Q: A tyrosine on one strand of the target, a bacterial SnoaL-like domain-containing protein, lies beside a helix at the site facing an antibody Fv.

The target sequence is: MTQEIVMDANAYDLSQKTAEIMRRYNDVFQRHDPSALAELVAEDCVIENTVPAPDGARHAGKEACVGLWTAIATQAGTRFDIEETFVAGDRATIRWRYFMTDGNSLRGVNLMRVADGRIVEAMGYVKG

The starting Fv, numbered sequentially along each chain, is: VH: EVQLVESGGGLVQPGRSLRLSCAASGFTFSDYGMHWVRQAPGKGLEWVSGINALGFFIGYADSVKGRFTISRDNAKNSLYLQMNSLRAEDTALYYCAKTEDDDYGYPGYMDVWGQGTMVTVSS VL: DIQMTQSPSSVSASVGDRVTITCRATQGIYSYLAWYQQKPGKAPKLLIYAASKLQSGVPSRFSGSGSGTDFTLTISSLQPEDFATYYCQQYLYAPTTFGGGTKVEIK

Structure prediction before any mutation:
């Protein structure tokens, strides 16, 4: 009895830590402020970008991942609406809508993984 | 050979509009991000705007935000800059430039440049 | 916005000289720095990207170094065709920004 409760509490604690990382990550884009990325991104982080088709470009390592996200976050006149952030353990999904300055938008999802308090994986998909 | 050819520059009065075009050839236009960079006479380079390959990441310099609109037509291998509410300080040679590829994301560095089209905003 | 400060603003040099141009960013940009050459009446030409990677077709006398905030372009033995204005560009933060330029002139 108590062992199962302890194992569930560890999963709950991990989910809460992941949720806080996702909140800080989402704030980067909501506030156009990339300053937290150096702390949030692991040295071995990998991004699979939403483009080009069919697989998306791979960005490997902290410098490349921070570079991509900084470029996106600091683009004035654009906006991300976060539709949902769902967290389970060390994984999250973030559903979003991206608005361009010309009024067009697109929707996507990021599949996120964390390890040791840092983002290690982000896989981006957009609706086709 | 990769070529970028700008057009649509000219002399206009303050408050008026111009539309610049950049015709691309010699590469798969839809695979690469594109930029506008300007250079006022006797001055350095100033980035104006950028757009990624599929057109969903777009950026503007603060000095032009709200007045200029970048767009692309991948079927026509063409990049555009709509410039509204022009000011004297927009006077410059406007270059079209391409990124090496989309892997560097936006804003990126620029491996091929056009020769530019001159915009003069004067009363 | 990230300010890029180039120095010197101009340099007078002779053919065969070693020329060093520096570029400093107001914030760390890792290695997201490019160098361009521009001759009068011509469009800029990419020399170096990722701080130290030489663009295809660029002579090996050009080299780049640095990371973080301090970057250097070196021309190891200046040639007649190297008299031009040189610009650095950071491309980590939007908006991307250029340095003010360094004019390399004949002594």
């Amino acid at each position: 009895m108590t062992q199962e409760i302890v194992m569930d509490a560890n999963a709950y604690d991990l989910s809460q830590k992941t949720a806080e990382i996702m909140r800080r990550y989402n704030d980067v884009f909501q506030r156009h402020d990339p300053s937290a990325l150096a702390e949030l991104v692991a040295e071995d982080c990998v991004i699979e970008n939403t483009v080009p088709a069919p697989d998306g470009a791979r960005h490997a390592g902290k410098e490349a991942c921070v570079g991509l996200w900084t470029a996106i976050a600091t683009q004035a006149g654009t906006r991300f609406d976060i539709e949902e952030t769902f967290v389970a353990g060390d994984r999250a999904t973030i559903r979003w809508r991206y608005f361009m300055t010309d009024g067009n938008s697109l929707r996507g999802v990021n599949l996120m993984r964390v390890a040791d308090g840092r983002i290690v994986e982000a896989m981006g998909y957009v609706k086709g | 050979e990769v070529q970028l050819v700008e057009s649509g520059g000219g002399l206009v009065q303050p408050g008026r509009s111009l539309r610049l075009s950049c015709a691309a050839s010699g590469f798969t236009f839809s695979d690469y991000g594109m930029h506008w960079v300007r250079q006022a006479p006797g001055k350095g380079l100033e980035w104006v705007s950028g757009i990624n390959a599929l057109g969903f990441f777009i950026g503007y310099a603060d000095s032009v935000k709200g007045r200029f609109t970048i767009s692309r037509d991948n079927a026509k291998n063409s990049l555009y800059l709509q410039m509204n509410s022009l000011r004297a300080e927009d006077t410059a040679l406007y270059y079209c430039a391409k990124t090496e590829d989309d892997d560097y994301g936006y804003p990126g560095y620029m491996d091929v440049w056009g020769q530019g089209t001159m915009v003069t905003v004067s009363s | 916005d990230i300010q890029m400060t180039q120095s010197p603003s101009s340099v007078s040099a002779s053919v065969g000289d070693r020329v060093t141009i520096t570029c400093r960013a107001t914030q760390g940009i890792y290695s997201y720095l490019a160098w361009y050459q521009q001759k009068p009446g011509k469009a800029p030409k990419l020399l170096i990207y990722a701080a130290s990677k030489l663009q295809s077709g660029v002579p090996s006398r050009f080299s780049g170094s640095g990371s973080g905030t301090d970057f250097t372009l070196t021309i190891s033995s200046l040639q007649p065709e190297d008299f031009a204005t040189y610009y650095c560009q950071q491309y980590l933060y939007a908006p991307t920004t250029f340095g003010g330029g360094t004019k390399v002139e004949i002594k």

How do they meet?

A: All structures and binding effects here are computed, not measured, and may be mistaken. Heavy CDR-H2 meets that tyrosine, target Tyr98, while the light chain follows the helix from target Glu63 to Thr74. Each design is compared with the incumbent, the best so far.

Q: What does heavy Asp102→Trp + light Tyr30→Lys do?

A: Predicted binding is reduced. Heavy Asp102 in CDR-H3 has no stable contact, but light Tyr30 in CDR-L1 rests against target Glu63 and Val66. Lysine may replace that ring poorly despite the nearby acid, though the new pose is uncertain.

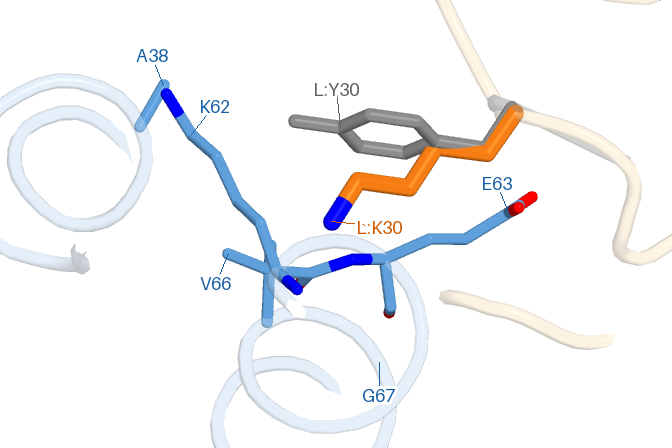
Light Tyr30→Lys is overlaid on the earlier pose near target Glu63 and Val66, with the old side chain gray, the new orange and target residues blue. These views use one predicted model apiece and draw its polar contacts as dashes; the discussion ignores those that don't recur across predictions.

Q: And heavy Ala53→Val + light Ala94→Gly?

A: Predicted affinity is lower, with no reliable pose. Heavy Ala53 in CDR-H2 lacks a lasting contact. Light Ala94 in CDR-L3 touches target Thr74 and hydrogen-bonds to it through the backbone; glycine might loosen that arrangement.

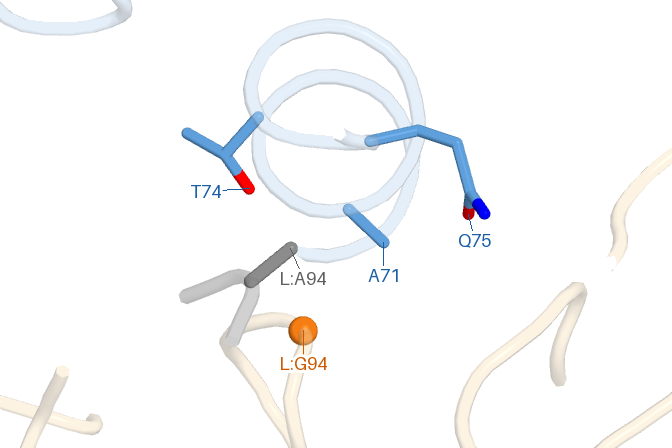
Light Ala94→Gly is shown near target Thr74.

Q: What about heavy Phe57→Val + light Tyr30→Glu?

A: This is predicted to impair binding severely. Heavy Phe57 in CDR-H2 contacts target Ile72 and Tyr98. The new pose is unresolved, but valine may be too short, and glutamate could repel target Glu63.

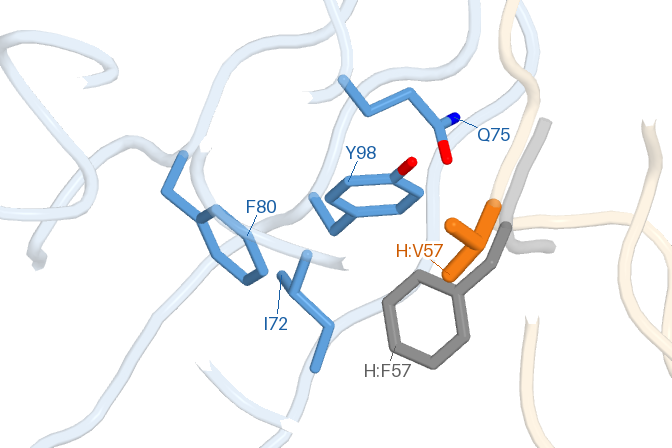
Heavy Phe57→Val is overlaid on the earlier pose near target Ile72 and Tyr98.

Q: How does heavy Phe56→His + heavy Phe57→Leu fare?

A: Predicted binding is improved, making this the incumbent. Heavy Phe56 lay against target Val51, Met100 and Leu106, its backbone bonded to Tyr98. Histidine keeps target Met100 and hydrogen-bonds to Asp102 and, through its backbone, Thr101. Heavy Leu57 contacts target Tyr98 and Met100, and heavy Ile58's backbone now bonds to target Thr101. The pair seems to seat CDR-H2 against a polar loop.

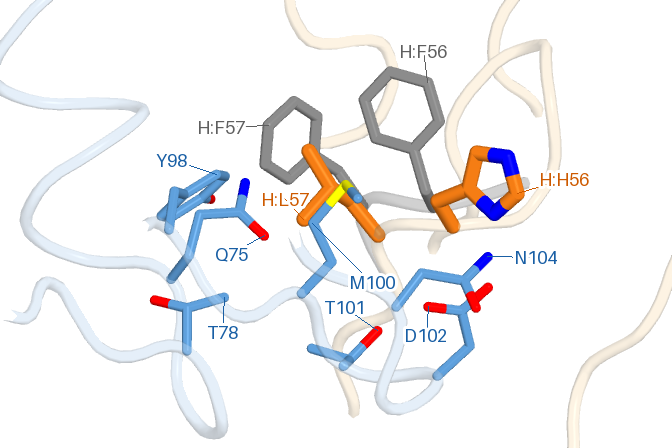
Heavy Phe56→His + Phe57→Leu appears near target Tyr98, Met100 and Asp102, with the old binder overlaid on the new pose.

Q: What follows from light Tyr30→Lys + light Ala94→Met?

A: Predicted affinity is much lower. The ring against target Glu63 and Val66 goes, and methionine may crowd target Thr74. Without a dependable pose, both explanations are tentative.

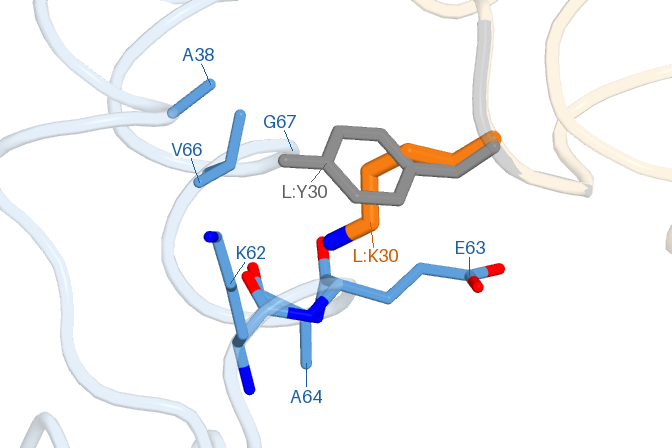
Light Tyr30→Lys is overlaid on the earlier pose near target Glu63 and Val66.

Q: And light Leu92→His + light Ala94→Ser?

A: The design is far inferior by the score. In CDR-L3, leucine touched target Gly67 and Thr70; histidine touches Val66 and Thr70. Serine retains alanine's contacts with target Thr74. Such small shifts do not explain the drop.

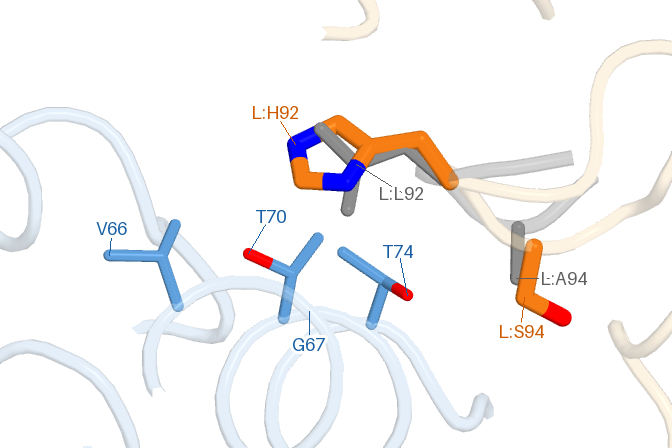
Light Leu92→His + Ala94→Ser is shown near target Thr70 and Thr74.

Q: What of heavy His56→Arg + light Tyr93→Ser?

A: Predicted binding is reduced. Arginine keeps target Met100 but loses histidine's hydrogen bonds to Thr101 and Asp102, suggesting that positive charge is no substitute for fit. In CDR-L3, serine trades tyrosine's contacts with target Pro34 and Thr70 for Thr74.

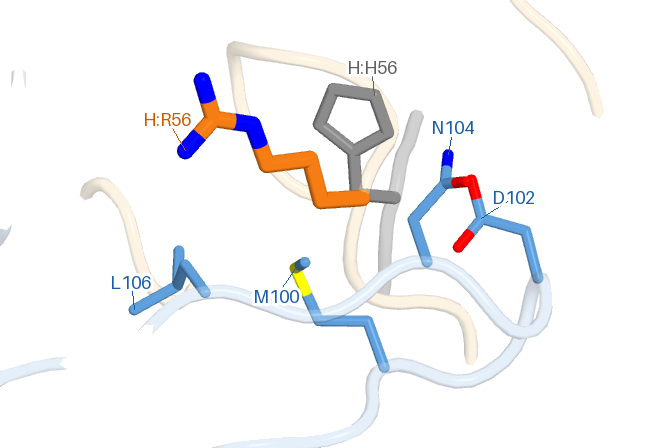
Heavy His56→Arg is shown near target Met100 and Asp102.

Q: How about heavy Tyr106→Trp + light Ser31→Gly?

A: These substitutions are predicted to impair binding. Tryptophan in CDR-H3 meets target Gln75, as tyrosine did. In CDR-L1, glycine only grazes target Glu63, losing serine's backbone hydrogen bond, perhaps through added flexibility.

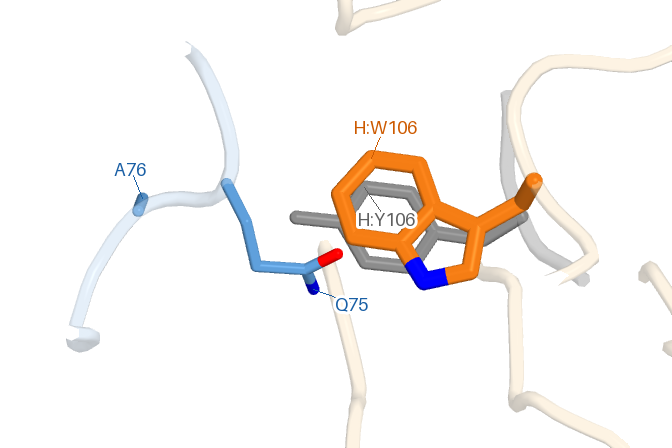
Heavy Tyr106→Trp is shown near target Gln75 and Ala76.

Q: What happens with heavy Leu57→Phe + light Tyr30→Val?

A: Predicted affinity is far lower, and the pose is doubtful. Phenylalanine may fit poorly where leucine met target Tyr98 and Met100, while valine offers target Glu63 and Val66 less surface than tyrosine.

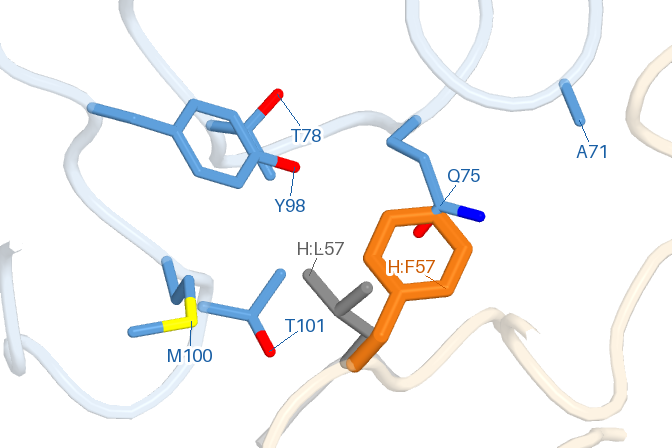
Heavy Leu57→Phe is overlaid on the earlier pose near target Tyr98 and Met100.

Q: And heavy Ile58→Tyr + heavy Asp103→Asn?

A: This is inferior by the score. Heavy Ile58's backbone bonded to target Thr101, and heavy Asp103 in CDR-H3 to target His59; neither replacement holds a contact. The pose moves toward target Pro52, and heavy His56 also loses Thr101, suggesting the original pair helps position the Fv.

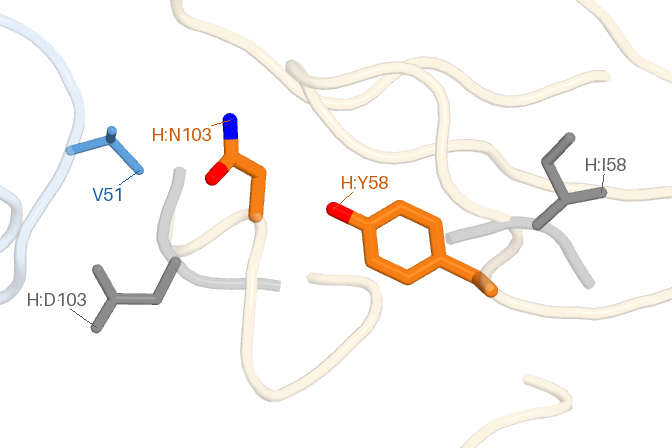
Heavy Ile58→Tyr + Asp103→Asn appears with target Val51, the old binder overlaid on the new pose.

Q: What does heavy Leu57→Arg + heavy Ile58→Pro give?

A: Predicted binding is greatly reduced, with no trustworthy pose. Arginine puts charge where leucine met hydrophobic target Tyr98 and Met100. Proline lacks a backbone NH and could disrupt the bond to target Thr101.

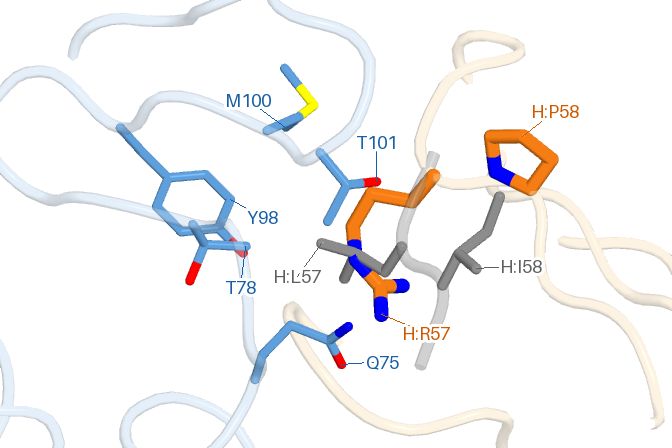
Heavy Leu57→Arg + Ile58→Pro is shown near target Tyr98, Met100 and Thr101.

Q: What about heavy Tyr104→Trp + light Pro95→Gln?

A: Predicted binding is greatly improved, and this becomes the incumbent. In CDR-H3, tryptophan keeps tyrosine's contacts with target Leu68 and Ile72 and adds Tyr98, plausibly filling that hydrophobic patch better. Heavy Pro107 regains target Ala71, and light Ala94 reaches target Gln75. Neither residue at light 95 holds a contact, but glutamine could help by reshaping CDR-L3.

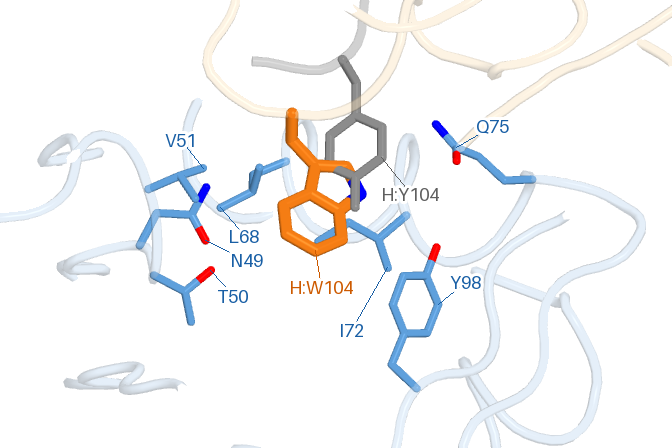
Heavy Tyr104→Trp is shown near target Leu68, Ile72 and Tyr98.

Q: And heavy Asp102→Gly + light Tyr93→Glu?

A: Predicted affinity is lower. Light Tyr93 covers target Pro34, Thr70 and Thr74; glutamate keeps only Thr74. Heavy position 102 has no stable contact either way, though glycine might loosen CDR-H3.

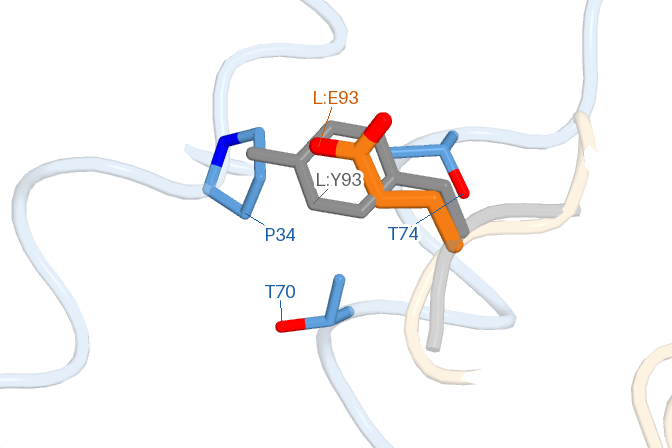
Light Tyr93→Glu is shown near target Pro34, Thr70 and Thr74.

Q: How does heavy Leu54→Glu + light Tyr93→Glu compare?

A: Predicted binding is essentially unchanged, so the incumbent stays. Light Glu93 again keeps only target Thr74, and heavy position 54 in CDR-H2 makes no lasting contact. Either the tyrosine is dispensable, implicating the previous design's glycine, or heavy Glu54 offsets its loss.

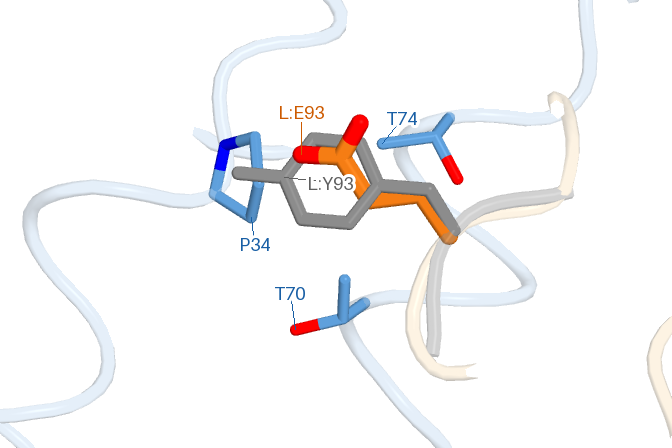
Light Tyr93→Glu is drawn beside target Pro34, Thr70 and Thr74.

Q: What of heavy Tyr106→Met + light Tyr32→Val?

A: This is predicted to impair binding sharply, leaving the pose uncertain. Heavy Tyr106 only brushes target Gln75. Light Tyr32 in CDR-L1 lies against target Glu63 and Gly67 and hydrogen-bonds to the Glu63 backbone, so losing its ring and hydroxyl is the likelier cause.

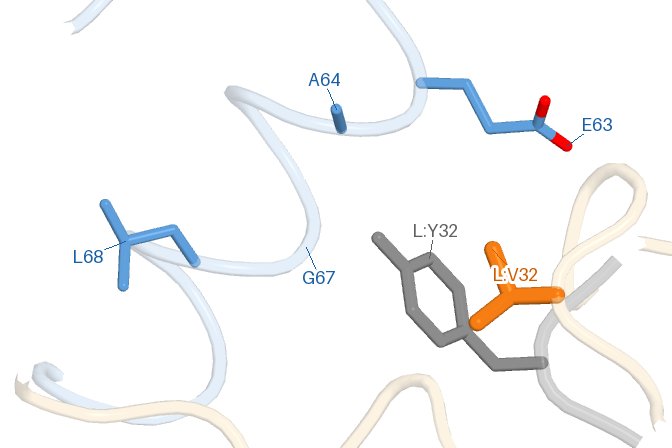
Light Tyr32→Val is shown near target Glu63 and Gly67.

Q: And heavy Leu57→Phe + heavy Trp104→Tyr?

A: By the score, it is far inferior. Phenylalanine gains target Ile72 and Gln75 and keeps Tyr98, but loses Met100. Tyrosine leaves tryptophan's patch of target Leu68, Ile72 and Tyr98 for Val51, and heavy His56 loses its hydrogen bond to target Asn104. The two rings may compete for room near target Ile72.

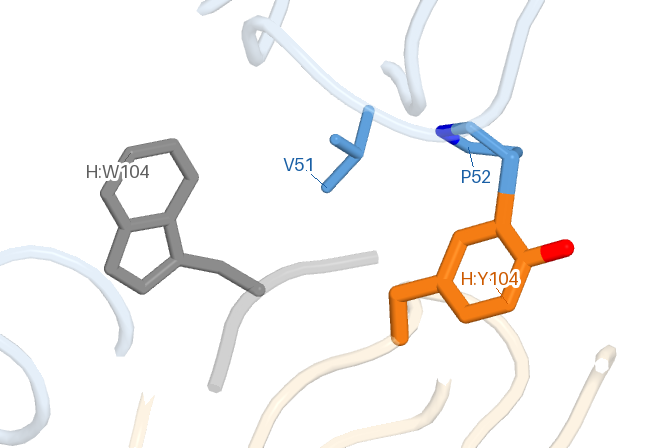
Heavy Trp104→Tyr appears near target Val51 and Pro52, with the old binder overlaid on the new pose.

Q: Which design is best overall?

A: The one carrying heavy Phe56→His + heavy Phe57→Leu + heavy Tyr104→Trp + light Pro95→Gln. Its predicted affinity is far higher than the start's, and its interface is confidently modelled.

Its sequence is: VH: EVQLVESGGGLVQPGRSLRLSCAASGFTFSDYGMHWVRQAPGKGLEWVSGINALGHLIGYADSVKGRFTISRDNAKNSLYLQMNSLRAEDTALYYCAKTEDDDWGYPGYMDVWGQGTMVTVSS VL: DIQMTQSPSSVSASVGDRVTITCRATQGIYSYLAWYQQKPGKAPKLLIYAASKLQSGVPSRFSGSGSGTDFTLTISSLQPEDFATYYCQQYLYAQTTFGGGTKVEIK

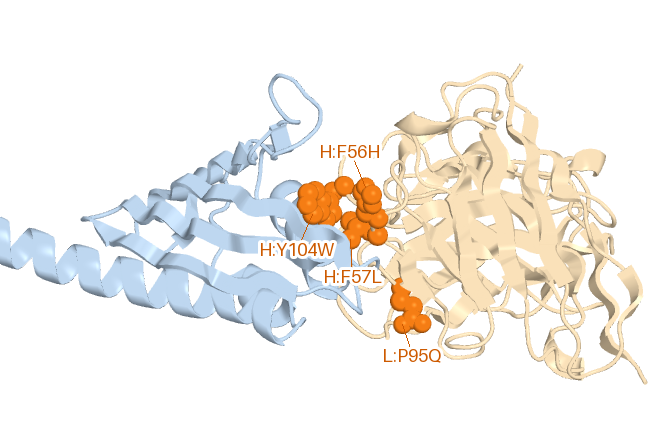
The whole final complex shows the target in pale blue, the binder in pale orange and the changed side chains as orange spheres.

Q: What does this target want from a binder?

A: The predictions favor a large aromatic at heavy 104 against target Leu68, Ile72 and Tyr98, with leucine at heavy 57 beside target Met100. They favor hydrogen bonds from heavy His56 and the heavy Ile58 backbone to the loop around target Thr101, and from heavy Asp103 to target His59. Along the helix, they favor light Tyr30, Ser31 and Tyr32 around target Glu63, hydrophobic light Leu92 at target Thr70, and small light Ala94 at target Thr74. Light 93 appears more tolerant.

They argue against replacing the light 30 and 32 rings, arginine at heavy 56 or 57, proline at heavy 58, and glycine at light 31 or 94. Every substitution comes paired with another, so each single-position preference remains an inference.